# Reworking a nanobody against a bacterial nucleoside triphosphate pyrophosphatase

The target is a bacterial nucleoside triphosphate pyrophosphatase: MIIGADTIVAIDGKCLGKPKDKEEAASMLQLLSGKTHQVLTGVTIQSENRKETFYEQTEVTFWTLAQNEIDRYIETGEPLDKAGSYGIQGKGALFVQRIDGDYFSVVGLPIAKTVRVLETFGITPF

The starting nanobody, numbered sequentially along its chain, is: QVQLVETGGGLVQAGGSLRLSCATSGFSIIMYLPGWYRQAPGKERELVASIDFLNNTEYADSVKGRFTISRDNAKNTISLEMNSLKPDDTAVYYCNIKSYFRRGSNNWGQGTQVTVSS

In silico complex, binder last:
């Protein structure tokens, strides 16, 4: 049994990947500041004889971010391995005003939906 | 404005190969589910191949093992490599993208003719 997931961040029809460096991270956070962006997570669940793929989308709205907030966050190193230059589970949580959708999908795995699909494979969490 | 431009169609002998390409603009292709469809005269348009952003592929049974879909996110292109072509593959081939985020969002190219002679 293998579970694979990947997450993309989109705003204004553009995809934001992982930043190459701190300057790109700052540019991404400035672009997201005060706006609503979309987060898409895809999950593939695979056994020896069966493969299922599903997608979850979530809208995330940021507070307007001051430049010093952005700079301090970037100095943590947290944004460098994250699509859209933030992690909602860590210090990036402080940027989030509102979520419409699944918080865990924004983290990187929509665990409730994943469990419901796993049940169709005969796997239950409890 | 989303634009899709197909190239690579033409006339080819049975057993031959063609490579179709779809150039996209106005968006980042990874945001969508790209696919190739075809429509032969008098038939309904059918899915030939699709590829999602996780690189999962689907193929029509009639083309499995002969056709390969691929995507180049940096160039915003979708390709269909078509090998071991048969006369039954003769059709207009369409590039398509679908939104993961908005139901009913469907964008089509104008189509390119593929003709496979016996």
């Amino acid at each position: 049994m293998i579970i694979g997931a990947d997450t993309i961040v989109a705003i204004d029809g553009k995809c934001l990947g992982k930043p190459k460096d701190k300057e790109e991270a700052a540019s991404m956070l400035q672009l997201l500041s005060g706006k609503t962006h979309q987060v898409l997570t895809g999950v593939t669940i695979q056994s020896e004889n069966r493969k299922e793929t599903f997608y979850e989308q979530t809208e995330v709205t940021f507070w307007t971010l001051a430049q010093n907030e952005i700079d301090r966050y970037i100095e943590t190193g947290e944004p460098l391995d994250k699509a859209g230059s933030y992690g909602i589970q860590g210090k990036g949580a402080l940027f989030v005003q509102r979520i419409d959708g699944d918080y865990f999908s924004v983290v990187g795995l929509p665990i409730a939906k994943t469990v419901r699909v796993l049940e169709t494979f005969g796997i239950t969490p409890f | 404005q989303v634009q899709l431009v197909e190239t690579g169609g033409g006339l080819v002998q049975a057993g031959g190969s063609l490579r179709l390409s779809c150039a996209t603009s106005g968006f980042s292709i990874i945001m969508y589910l790209p696919g190739w469809y075809r429509q032969a005269p008098g038939k309904e348009r059918e899915l030939v191949a699709s590829i999602d952003f996780l690189n999962n592929t689907e193929y029509a049974d009639s083309v499995k093992g002969r056709f390969t879909i691929s995507r180049d996110n940096a160039k915003n292109t979708i390709s269909l490599e078509m090998n071991s072509l048969k006369p039954d593959d003769t059709a207009v081939y369409y590039c398509n993208i679908k939104s993961y985020f908005r139901r009913g969002s469907n964008n089509w190219g104008q189509g390119t003719q593929v003709t496979v002679s016996s």

Every structure and binding effect here is a computed prediction, not a measurement.

## CDR2 on the strands, CDR1 on the loop

Round 1 tries F53T in the binder's CDR2, which sharply lowers predicted affinity relative to the start. F53 lies across the target's strands, against D6, I8, L40, G42 and Y55, whereas the threonine variant cannot be placed reliably. A small polar side chain probably cannot cover this largely nonpolar patch. The starting sequence remains the working design.

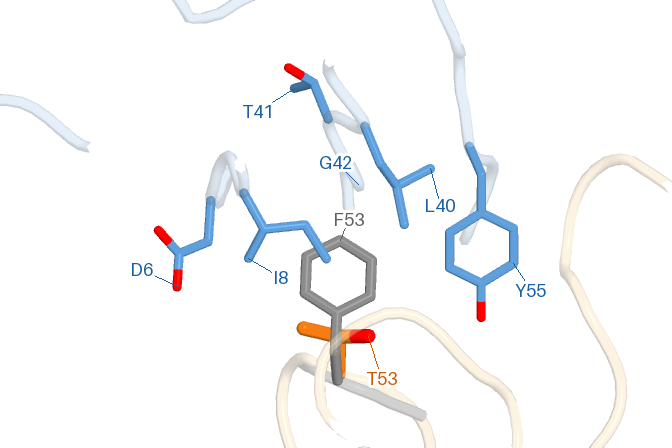
F53T overlaid on the earlier pose, with the old side chain gray, the new one orange, and target D6, I8, L40, G42 and Y55 blue. Throughout, dashed lines are the polar contacts of just the one model drawn; the discussion ignores those that don't recur across predictions.

With S28D in round 2, the binder is expected to bind more tightly than the working design. In CDR1, S28 only grazes target C15. D28 rests against the target loop at K14 and C15, hydrogen bonds to the C15 backbone, and forms a backbone-to-backbone hydrogen bond with target G13. Aspartate is a good acceptor and may also suit the nearby lysine's positive charge. S28D joins the working design.

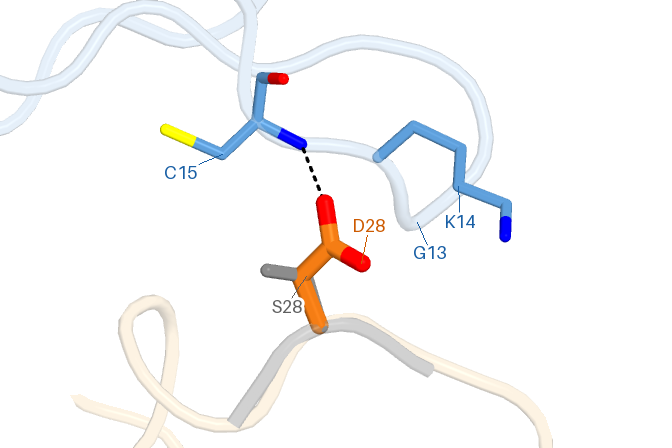
S28D beside target G13, K14 and C15.

Compared with the working design, round 3's L54I shows a predicted loss of affinity. Both side chains touch target D6, G42 and V43. Elsewhere the binder gains contacts, including a backbone hydrogen bond from its T57 to target K51, but D28 loses its bond to target G13 and its packing against K14 and C15. Branching closer to the backbone may shift the binder at CDR1's expense. L54 stays.

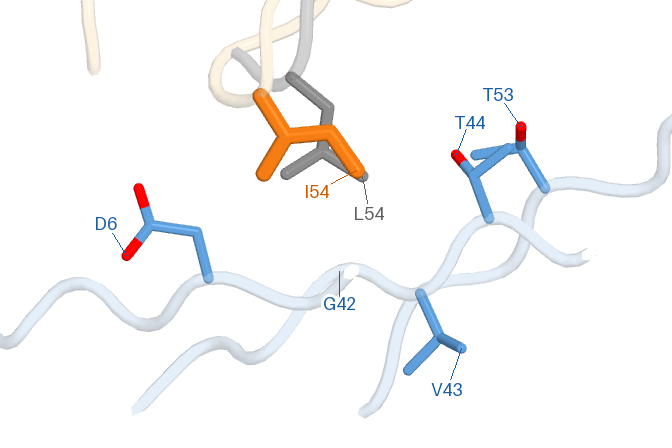
L54I beside target D6, G42, V43, T44 and T53.

## CDR1 and CDR3 around target Y55, Q57 and E59

In round 4, the I30L, M31Y and F101R variant is predicted to gain affinity. L30 keeps isoleucine's contacts with target I8 and C15. M31 touches target A10, G13 and K14, while Y31 keeps A10, reaches Q38 and L40, and hydrogen bonds to Q57. In CDR3, R101 gives up phenylalanine's packing against target Q38, L40 and Q57 for a salt bridge with E59. Binder N56 loses its packing against target K51.

Tyrosine plausibly takes over the surface F101 vacates while arginine adds a charge pair, though no swap can be credited alone. All three enter the working design.

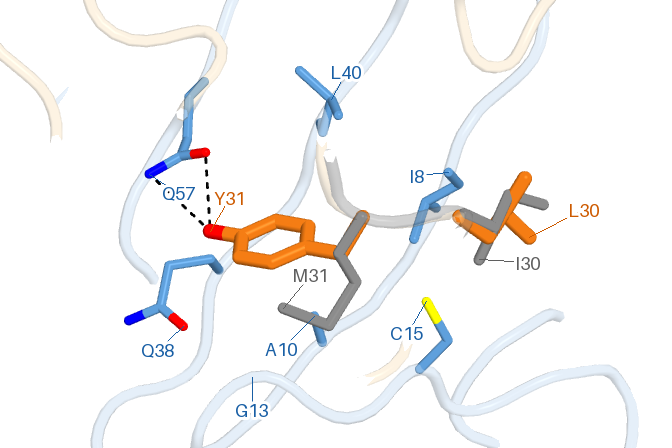
M31Y and I30L among target I8, A10, C15, Q38, L40 and Q57.

Round 5's Y31P, Y100V and R101G form is modelled to grip the target far less tightly. P31 touches only target C15, abandoning tyrosine's packing and its bond to Q57. G101 loses the salt bridge to target E59 and just brushes Q57, while V100 retains Y100's partners, target L40 and Y55. Losing the reach of Y31 and R101 is a likely cause, and the set is dropped.

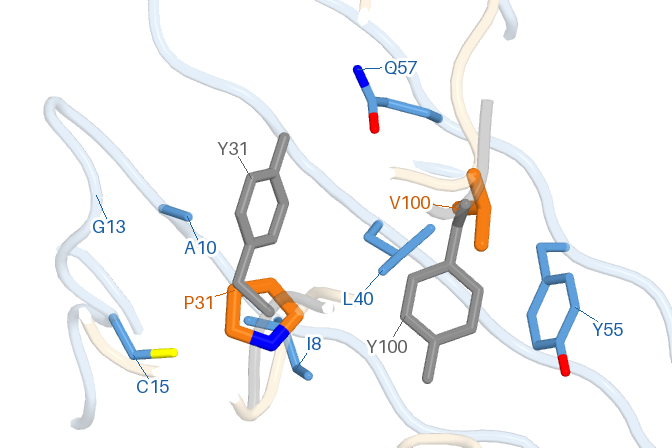
Y31P and Y100V with target A10, C15, L40, Y55 and Q57.

For L33R in round 6, predicted binding moves downward. Binder L33 has no stable target contact, and arginine reaches target Y55. Meanwhile D28 loses its hydrogen bonds to target G13 and C15, although CDR1 picks up new packing along that loop. As in round 3, the added contacts seem not to repay disturbing D28. L33 stays.

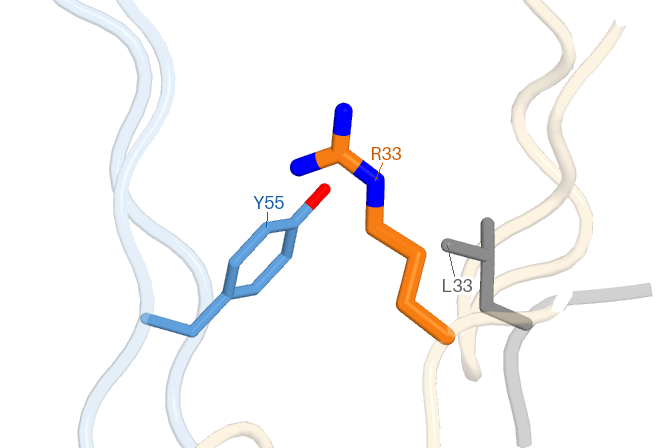
L33R beside target Y55.

## The CDR2 patch and the binder loops around it

Against the working design, F53D in round 7 greatly lowers predicted affinity. The phenyl ring covers target D6, I8, L40, T41, G42 and Y55, and the aspartate variant has no dependable binding mode. Burying a carboxylate on this patch, near the target's own acidic D6, is probably costly. The swap is discarded.

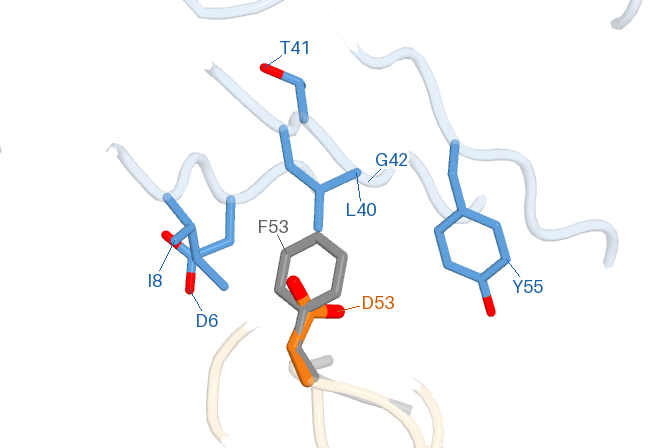
F53D overlaid on the earlier pose, with target D6, I8, L40, T41, G42 and Y55.

With Y31R, Y32L and L54F in round 8, the binder is expected to bind much less tightly. Binder Y32 only skims target G13, but Y31 bonds to target Q57 and L54 fits against D6, G42 and V43. The variant's placement is uncertain, so losing the ring at 31 and crowding at 54 are only possible explanations. None of the swaps is kept.

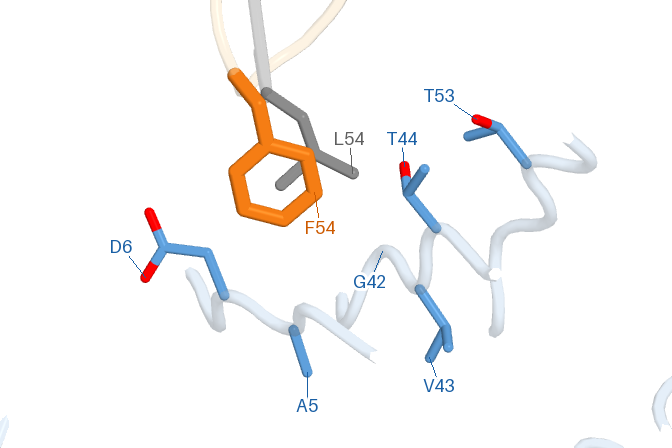
L54F overlaid on the earlier pose, near target D6, G42, V43, T44 and T53.

Relative to the working design, round 9's binder carrying F27V, F53T and Y100I shows a large predicted loss of affinity. F27 hardly meets target G13, while F53 and Y100 both lean on target L40 and Y55. No trustworthy arrangement emerges for the variant. F53T is damaging alone and could explain this, so little is learned about its companions. The set is rejected.

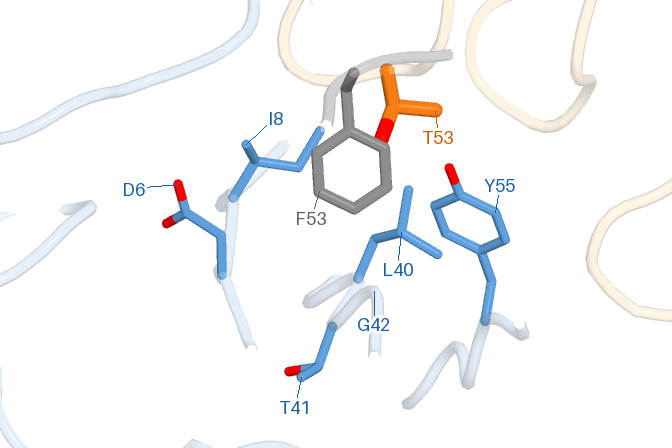
F53T among target D6, I8, L40, T41, G42 and Y55.

The Y31I, Y100F and R102K variant in round 10 loses a great deal of predicted affinity. I31 touches target G13 in place of A10, Q38, L40 and Q57, and binder L30 comes off target I8. F100 still meets target L40 and Y55, and neither residue at 102 makes lasting contact. The contacts point toward Y31I, although losing Y100's hydroxyl may also matter. The working design is unchanged.

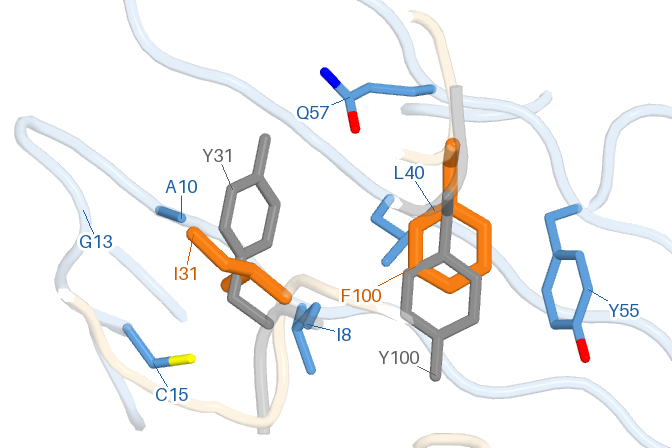
Y31I and Y100F with target I8, A10, G13, L40, Y55 and Q57.

In round 11, the D28N, Y31F and F53P form is predicted to hold the target far more loosely. It has no reliable placement from which to read new contacts. The swaps remove the charge beside target K14, the hydroxyl from the residue bonding to Q57, and the ring over I8 and L40. Proline also constrains the CDR2 backbone, making it a reasonable but unproven suspect. Nothing carries forward.

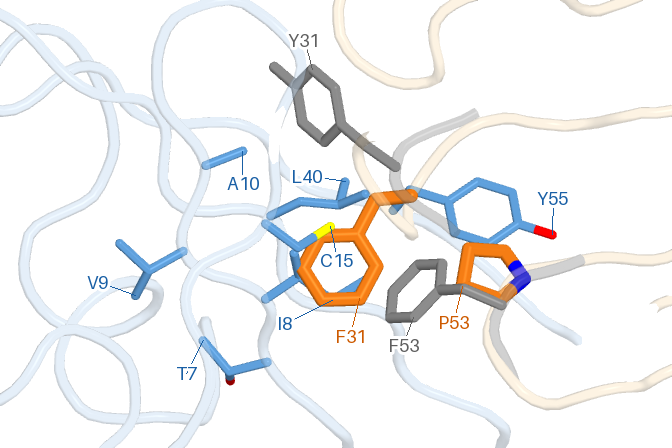
Y31F and F53P overlaid on the earlier pose, with target I8, A10, C15, L40 and Y55.

Round 12 tries F53W alone, and predicted binding falls steeply. Phenylalanine's seat among target I8, L40, G42 and Y55 gives way to an unresolved binding mode. Being aromatic is apparently not enough, and the larger indole may not fit. F53 stays.

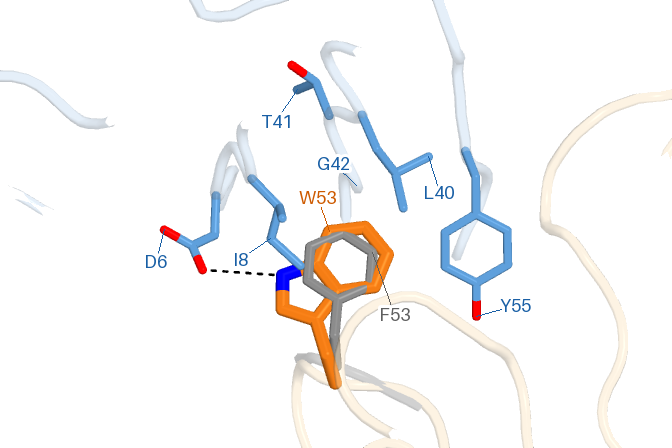
F53W among target D6, I8, L40, T41, G42 and Y55.

With the working design as the baseline, round 13's F53L greatly lowers computed affinity. Leucine keeps the position hydrophobic, yet the variant finds no convincing seat on the target. Together with the threonine, aspartate and tryptophan results, this suggests that the patch needs a flat, nonpolar side chain of phenylalanine's size. The swap is dropped.

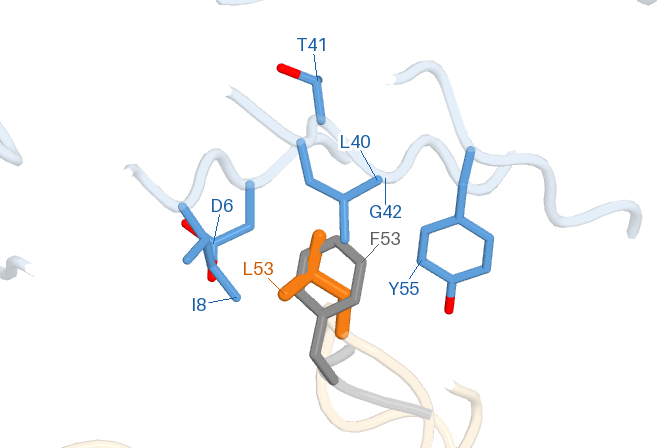
F53L among target D6, I8, L40, T41, G42 and Y55.

## CDR3 and its partners across the interface

With D28E, Y100W and R101T in round 14, the binder is expected to bind far less tightly. Glutamate lengthens the side chain beside target K14 and C15, tryptophan enlarges the ring against L40 and Y55, and threonine cannot form the salt bridge with E59. Any of these could contribute, and the modelled complex is too uncertain to separate them. All are discarded.

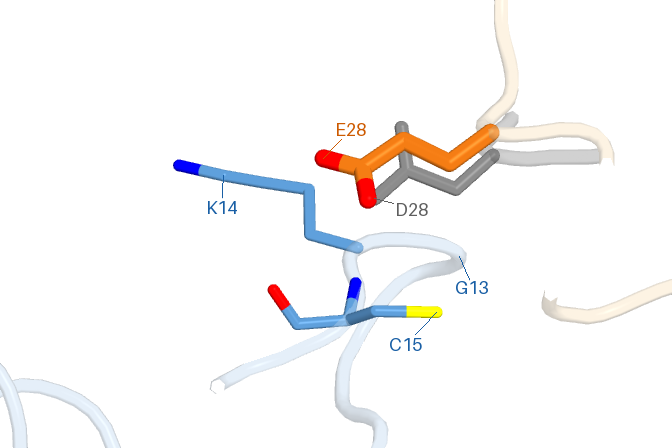
D28E beside target G13, K14 and C15.

Compared with the working design, round 15's R102I shows essentially no change in predicted affinity. Neither side chain engages the target steadily, which probably explains the tolerance. Neighboring binder R101 adds packing against target Q57 without evident benefit, and the working design keeps R102.

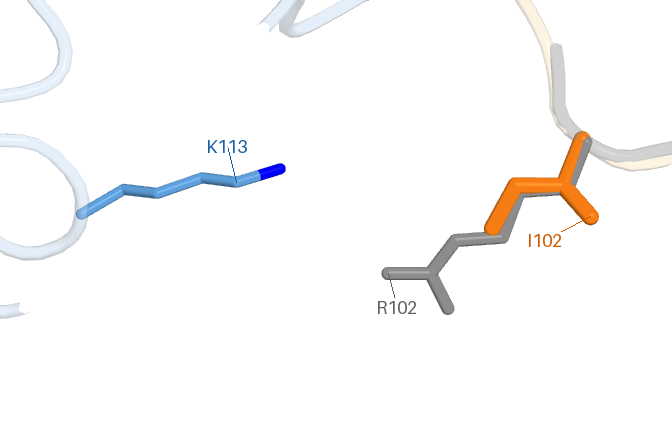
R102I with target K113.

The Y100K variant in round 16 suffers a large predicted loss of affinity. Y100 lies against target L40 and Y55, whereas lysine finds no lasting partner. Binder R101 now touches target Y55, and F53 loses target T41. A flexible, charged chain seems a poor substitute for a ring on this nonpolar surface. Y100 stays.

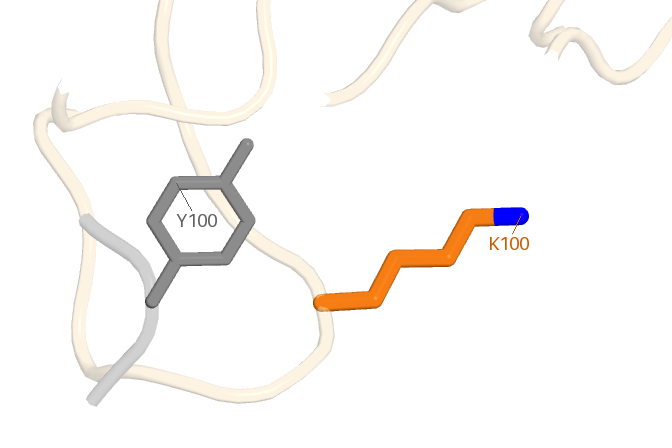
Y100K with the old binder overlaid on the new pose and no target residue close enough to draw.

Round 17's D28V, L30M and Y100F form is modelled to grip much less tightly. V28 touches target A10, G13, K14 and C15 but lacks aspartate's hydrogen bonds, and M30 keeps target I8 while losing C15. F100 retains target L40 and Y55 and, along with binder S99 and R101, gains hydrogen bonding to Q57.

In CDR2, however, L54 leaves target V43 and N56 loses its bond to target T44. The CDR3 gains may come at the expense of the other loops, though the responsible swap is unclear. The set is not kept.

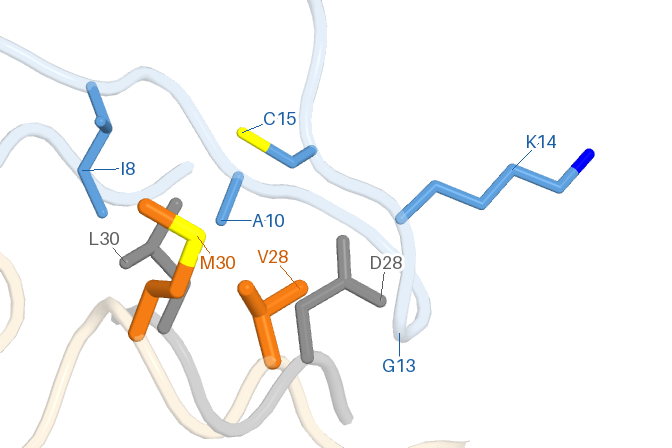
D28V and L30M with the old binder overlaid on the new pose, near target I8, A10, G13, K14 and C15.

For D52F, F53L and Y100V in round 18, predicted binding heads sharply downward. All three original residues touch target Y55, and D52 also hydrogen bonds to it, which a phenylalanine side chain cannot do. The variant cannot be positioned with confidence. F53L alone could account for that, leaving the other swaps' effects unknown. The working design stands.

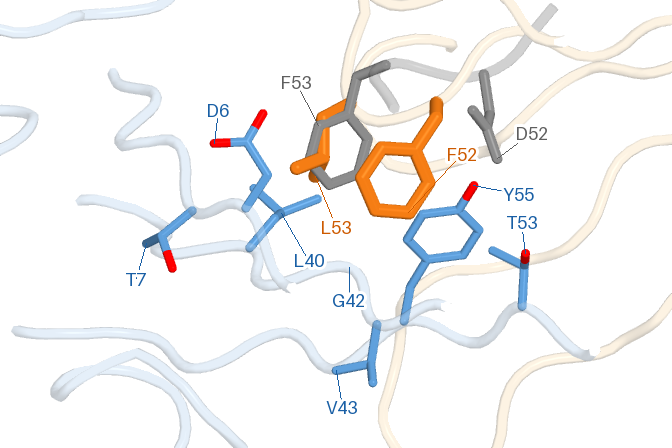
F53L and D52F with target D6, L40, G42, V43, T53 and Y55.

## What this target surface asks for

The best design carries S28D, I30L, M31Y and F101R. It is predicted to bind far better than the start, with moderate confidence in the modelled interface.

Its sequence is: QVQLVETGGGLVQAGGSLRLSCATSGFDILYYLPGWYRQAPGKERELVASIDFLNNTEYADSVKGRFTISRDNAKNTISLEMNSLKPDDTAVYYCNIKSYRRRGSNNWGQGTQVTVSS

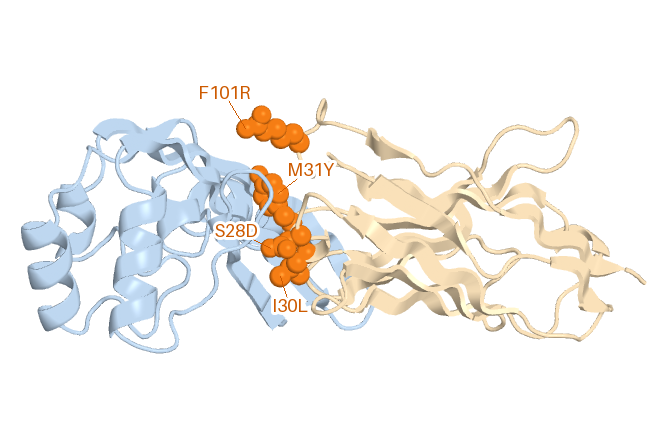
The whole final complex, with the target pale blue, the binder pale orange and side chains that differ from the start as orange spheres.

The predictions most clearly favor phenylalanine at binder position 53, over target I8, L40, G42 and Y55. Smaller, larger and charged replacements all fare far worse. Next door they prefer leucine to isoleucine at 54, and in CDR3 they strongly prefer tyrosine to lysine at 100. Binder D52 bonds to target Y55 and N56 to target T44, K51 and T53, though neither is tested alone.

Around that core, the predictions favor aspartate at binder position 28, hydrogen bonded to the target loop's backbone. They also favor, as a set, nonpolar L30 against target I8 and C15, aromatic Y31 reaching target Q57, and positive R101 paired with target E59. Binder position 102 appears tolerant. The changes to avoid are replacing F53, stripping the rings from 31 or 100, and adding contacts at the cost of D28's hydrogen bonds.